# Editing a nanobody against a Megasphaera putative endonuclease

The starting design is a nanobody (VHH) that lies against a largely helical surface of its target, a putative endonuclease from Megasphaera, mainly through its framework and CDR2.

Target sequence: MMYYTYMVLCADNTLYTGWTLDVKKRVTVHNNGMGAKYTRSRRPVQLVWCAAFSTRHDAMHWERLIKQWPRKKKEQLYKNCICRVEEQERV

Starting design: EVQLVESGGGLVQPGGSLTLSCAASGFKVSDAGMAWYRQAPGKKRELVAFISSEGDAAYMDSVKGRFTISRDNAKNSVYLQMNSLRAEDTAVYYCAAKSRQSRLPSWGQGTLVTVSS

This is the structural model for those sequences.
């Protein structure tokens, strides 16, 4: 079972970081307004980065670290993106 | 054009050490965030270590204290020092980098690390 840390770009150009078991499903839930309070008023959101881990601990660990980073540092990570374009287009 | 070439993998015994290298061209490593990812057989790639352009490093919790990411701006290279290696560290290791202004192609070919008796 894989656990994911992810980052979305919101419509107001802010970033939101989370973790999930299913990135595509989670992005859909955000865009349906059923995700997080932060993203509800900032829809649509677009996946810009994710990484997979074998444990929930690692996914939560990276979420906690990245969430606290300044914008410039977050941008250095997601411009390092490993998500395939096809998967982003299907979200 | 951005290129990243990983090297330094090999077969090592448990408890051993290995240094991976990532030679970069087409951009300066000092201007970019740099990362190491690894992919074990049958698994997806996971983020192992990240170093910001300002030199701040972050690690996956299971490798913290055993692995060190660093860079050498004069050689335009990034390194992963791996100590106290375990069987679960067996994977193909990939270097990744991108500045705000560059396009990074998909991963290079990676370098294989096998930890076995």
């Amino acid at each position: 079972m894989m656990y994911y840390t992810y980052m979305v770009l919101c419509a107001d150009n802010t970033l939101y970081t989370g973790w999930t078991l299913d990135v595509k499903k989670r992005v859909t839930v955000h865009n349906n307004g059923m995700g997080a309070k932060y993203t509800r008023s900032r829809r649509p959101v677009q996946l810009v980065w994710c990484a997979a881990f074998s444990t929930r601990h690692d996914a939560m660990h990276w979420e906690r670290l990245i969430k606290q980073w300044p914008r410039k540092k977050k941008e250095q990570l997601y411009k390092n993106c490993i998500c395939r374009v096809e998967e982003q287009e299907r979200v | 054009e951005v290129q990243l070439v990983e090297s330094g993998g090999g077969l090592v015994q448990p408890g051993g050490s290995l240094t991976l290298s990532c030679a970069a061209s087409g951009f300066k490593v000092s201007d970019a965030g740099m990362a190491w990812y690894r992919q074990a057989p049958g698994k997806k790639r996971e983020l192992v270590a990240f170093i910001s352009s300002e030199g701040d490093a972050a690690y996956m919790d299971s490798v913290k204290g055993r692995f060190t990411i660093s860079r050498d701006n004069a050689k335009n290279s990034v390194y992963l020092q791996m100590n106290s290696l375990r069987a679960e560290d067996t994977a193909v290791y990939y270097c990744a980098a991108k500045s705000r202004q560059s396009r990074l192609p998909s991963w290079g070919q990676g370098t294989l690390v096998t930890v076995s008796s």

Numbering is sequential along each chain and follows no antibody scheme. Binder L47 rests on target W49, F53 and W62, while binder F50 sits among target W69, K73, Q76 and L77. Polar contacts surround this core, including hydrogen bonds from binder S53 to target Q76 and from binder D61 to target H57.

All structures, and all gains, losses and neutral effects, are computed rather than measured. Each candidate is built on and compared with the template, the best design so far.

## 1. L104H

Binder L104, in CDR3, has no stable contact with the target. Histidine here is predicted to leave binding essentially unchanged. It finds no steady partner either, which probably explains the indifference.

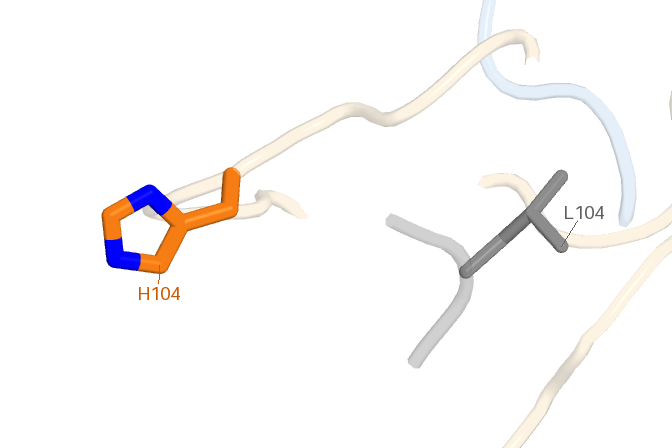
L104H, with the old side chain in gray and the new in orange; target residues, blue in other close-ups, are too distant to appear. The close-ups each come from a single predicted structure, whose polar contacts are dashed; a bond that most other predictions lack is treated as absent in the text.

## 2. E54R

In CDR2, E54 forms a salt bridge with target K72. Arginine is predicted to weaken binding greatly. No reliable pose emerges, plausibly because an attraction to the lysine becomes a repulsion.

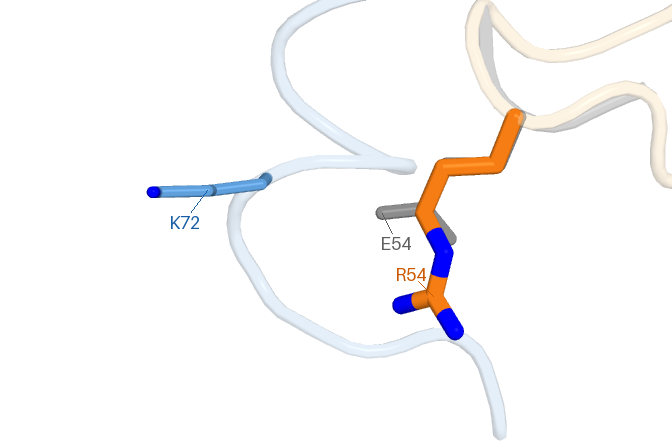
E54R beside target K72.

## 3. S53G+A96R

S53 in CDR2 hydrogen-bonds to target Q76 through both backbone and side chain, and A96 in CDR3 grazes target N80. Together the edits are predicted to weaken binding.

G53 keeps only the backbone bond, and R96 bonds to the backbone of target V91. The pose shifts, adding some contacts but breaking the bond from binder Y37 to target W49. The missing hydroxyl, the bulky arginine or both could be responsible.

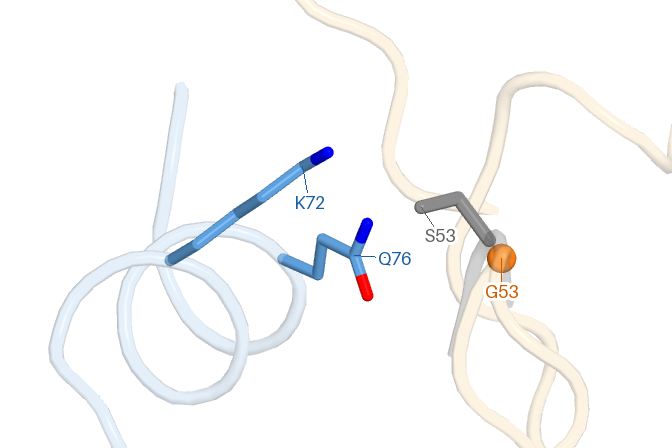
S53G with target K72 and Q76.

## 4. A97S+R100Y

Within CDR3, A97 lightly touches target N80 and R100 has no steady partner. Predicted binding stays about level. S97 makes a backbone hydrogen bond to N80 and Y100 stays free. The new bond may merely replace one to water.

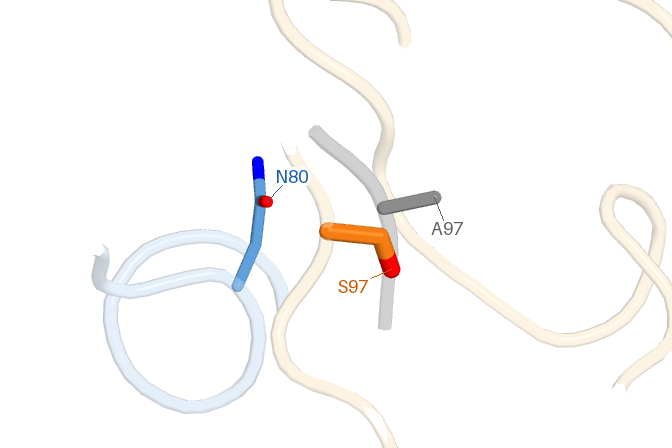
A97S next to target N80.

## 5. E54W+A58Y

Both edits fall in CDR2, where E54 pairs with target K72 and A58 lies against target W62. The pair is predicted to weaken binding sharply, and the complex cannot be modelled with confidence. Losing the salt bridge and crowding a ring into alanine's space are both plausible causes.

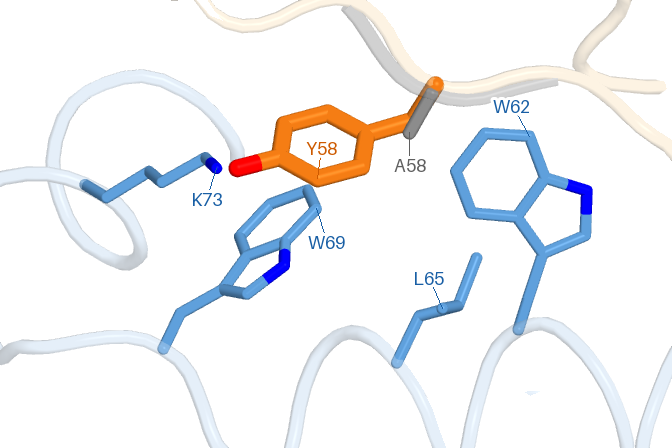
A58Y overlaid on the template's pose, with target W62, L65, W69 and K73.

## 6. F50N+D56T

In CDR2, F50 contacts target W69, K73, Q76 and L77, whereas D56 only brushes K73. These edits are predicted to weaken binding severely. No dependable pose remains. A small polar amide probably cannot replace the ring's nonpolar packing, although D56T may contribute.

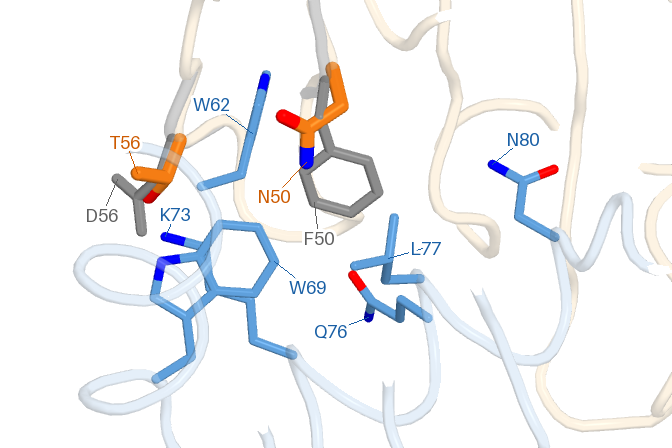
F50N+D56T overlaid on the template's pose, near target W69, K73, Q76 and L77.

## 7. G33S

G33 in CDR1 makes glancing contact with target Q76 and N80. Serine is predicted to weaken binding. Yet S33 rests on Q76 and bonds to its backbone, and binder K44 and P105 gain contacts too. The contacts do not explain the loss; the loop may need a shape that glycine adopts more easily.

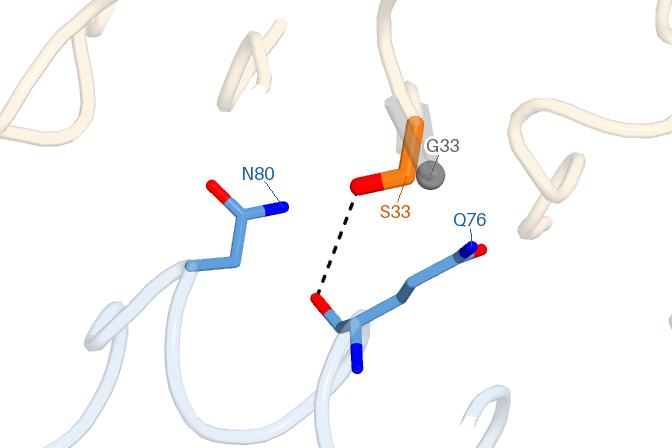
G33S with target Q76 and N80.

## 8. K98R+R100S

K98 in CDR3 leans on target K79 and N80, while nearby R100 is unengaged. The predicted effect on binding is neutral. R98 keeps the same partners and S100 gains none, so one long, positive side chain apparently substitutes for another at 98.

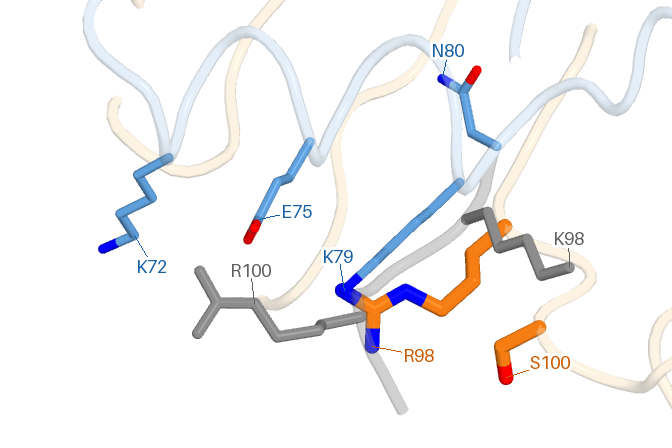
K98R+R100S with target K72, E75, K79 and N80.

## 9. R100D

This edit reverses the charge of binder R100, which holds no lasting target contact. Binding is predicted to hold steady. D100 is equally unattached, suggesting that charge here matters little. The starting design is still the template.

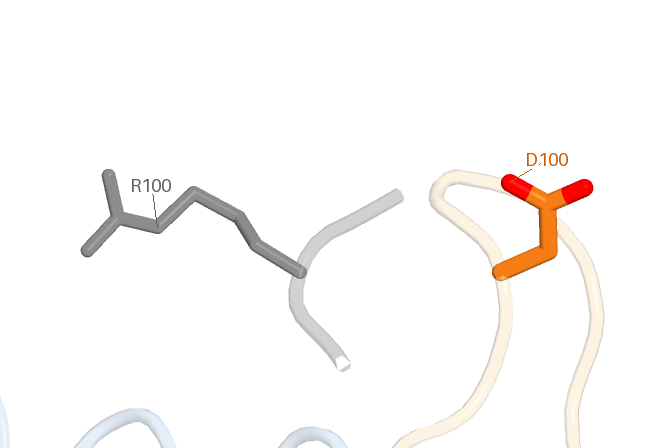
R100D, with no target residue near enough to draw.

## 10. A58R+R100Y

The methyl group of binder A58 meets target W62, and binder R100 has no regular partner. The combination is predicted to weaken binding greatly, leaving no trustworthy pose. Because R100Y is tolerated in candidate 4, suspicion falls on A58R. Like tyrosine, arginine is probably too large to fit against W62.

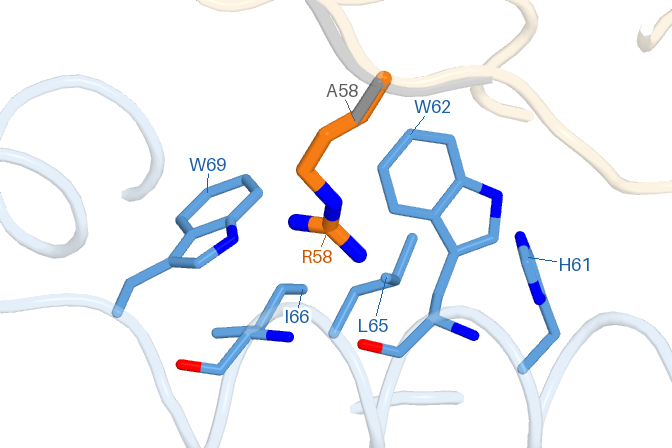
A58R overlaid on the template's pose, among target H61, W62, L65, I66 and W69.

## 11. S52D+K98R

S52 in CDR2 touches target K73, and K98 in CDR3 lies along target K79 and N80. This pair is predicted to strengthen binding, and both edits enter the template.

D52 still touches K73 and adds a salt bridge to it, while R98 retains the old contacts. Charge pairing is the likelier source of the gain, since K98R also appears in neutral candidate 8, but S52D is not tested alone.

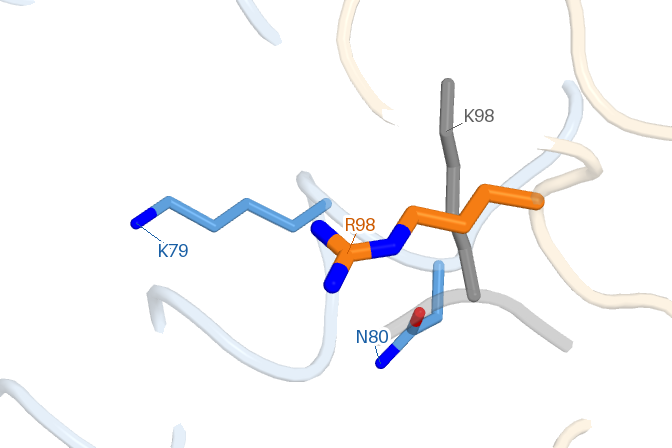
K98R with target K79 and N80, the old binder overlaid on the new pose.

## 12. F50L

Leucine replaces the binder's F50 ring, which nestles among target W69, K73, Q76 and L77. The edit is predicted to weaken binding drastically. With no reliable pose to inspect, the inference is that hydrophobicity is not enough: the site seems to need the ring's size and flat shape.

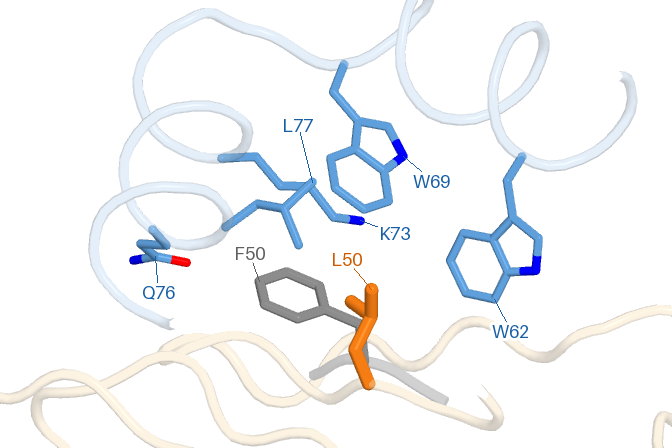
F50L amid target W62, W69, K73, Q76 and L77.

## 13. F50S

The same ring, with the same target neighbours, gives way to serine. This too is predicted to weaken binding greatly, and no convincing pose results. Serine presumably leaves the nonpolar patch uncovered.

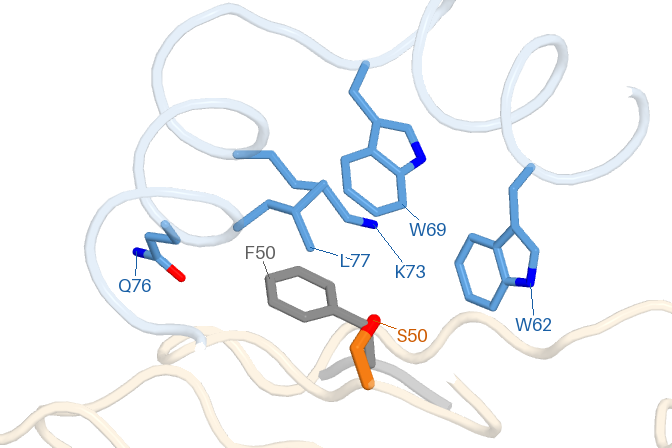
F50S amid target W62, W69, K73, Q76 and L77.

## 14. L104G+P105G

In the template's CDR3, L104 has no steady partner and P105 rests against target I82 and R84. The two glycines are predicted to strengthen binding and are carried forward.

G104 only skims target K79 and I82, and G105 skims C81 and I82, so direct contacts do not account for the gain. A more flexible loop may let the rest of the interface settle, but neither edit can be credited alone.

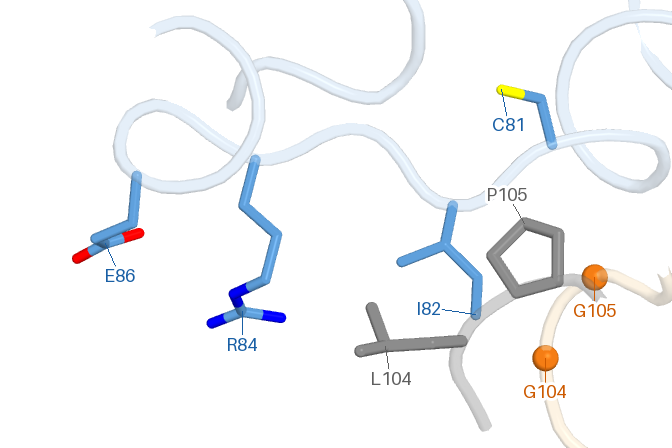
L104G+P105G with target C81, I82, R84 and E86.

## 15. G104R

Binder G104, in faint contact with target K79 and I82, becomes arginine. Predicted binding hardly moves, and the template keeps glycine. R104 only just reaches target E86 and forms no salt bridge, consistent with a tolerant position at the rim.

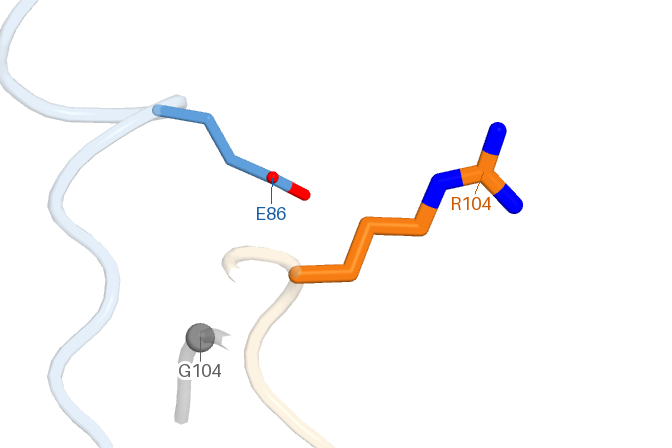
G104R near target E86, the old binder overlaid on the new pose.

## 16. M34A

M34 in CDR1 has only marginal contact with target N80. Alanine is predicted to strengthen binding, so it joins the template.

A34 touches N80 just as lightly. Binder R98 stops packing against target K79, and binder R100 moves near that lysine despite their like charges. These changes offer no clear explanation. Residue 34 usually points into a nanobody's core, so shrinking it may reposition the neighbouring loops.

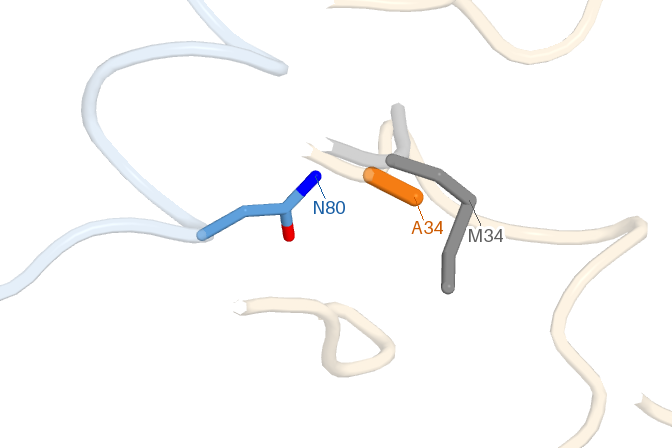
M34A with target N80.

## The resulting design

The best design is candidate 16, which carries M34A+S52D+K98R+L104G+P105G. It is predicted to bind far more strongly than the start, with a confidently modelled interface.

Final sequence: EVQLVESGGGLVQPGGSLTLSCAASGFKVSDAGAAWYRQAPGKKRELVAFIDSEGDAAYMDSVKGRFTISRDNAKNSVYLQMNSLRAEDTAVYYCAARSRQSRGGSWGQGTLVTVSS

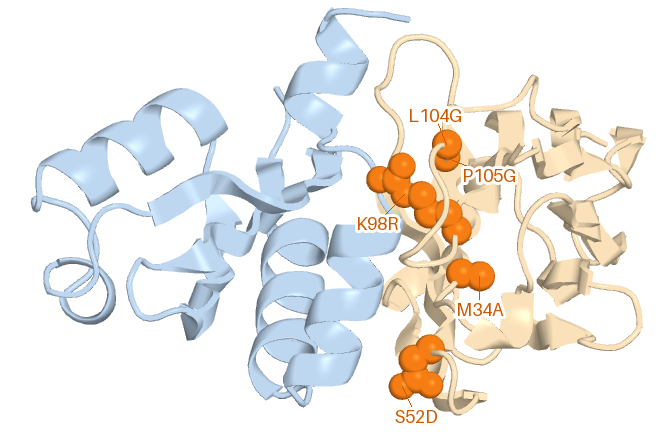
The final complex, with the target pale blue, the binder pale orange and the side chains that differ from the start as orange spheres.

## What this target wants from a binder

The predictions favor a nonpolar core from the framework and CDR2: L47 against target W49, F53 and W62, an aromatic F50 against target W69, K73, Q76 and L77, and a small A58 against target W62. Around it, binder S53 hydrogen-bonds to target Q76, and binder Y59 and D61 to target H61. In the final model, binder R45 and W107 also engage target E87. The framework contacts are untested by edits.

Acidic side chains at binder 52 and 54 appear to suit target K73 and K72, although neither salt bridge persists in the final model. Small residues are favored at binder 33 and 34, as is the glycine pair at 104 and 105. Binder 98 accepts lysine or arginine, and 100 and 104 tolerate varied side chains.

The predictions argue against replacing the binder's F50 ring with a smaller side chain, adding bulk at 58, putting a positive charge at 54, placing serine at 33, or combining S53G with A96R.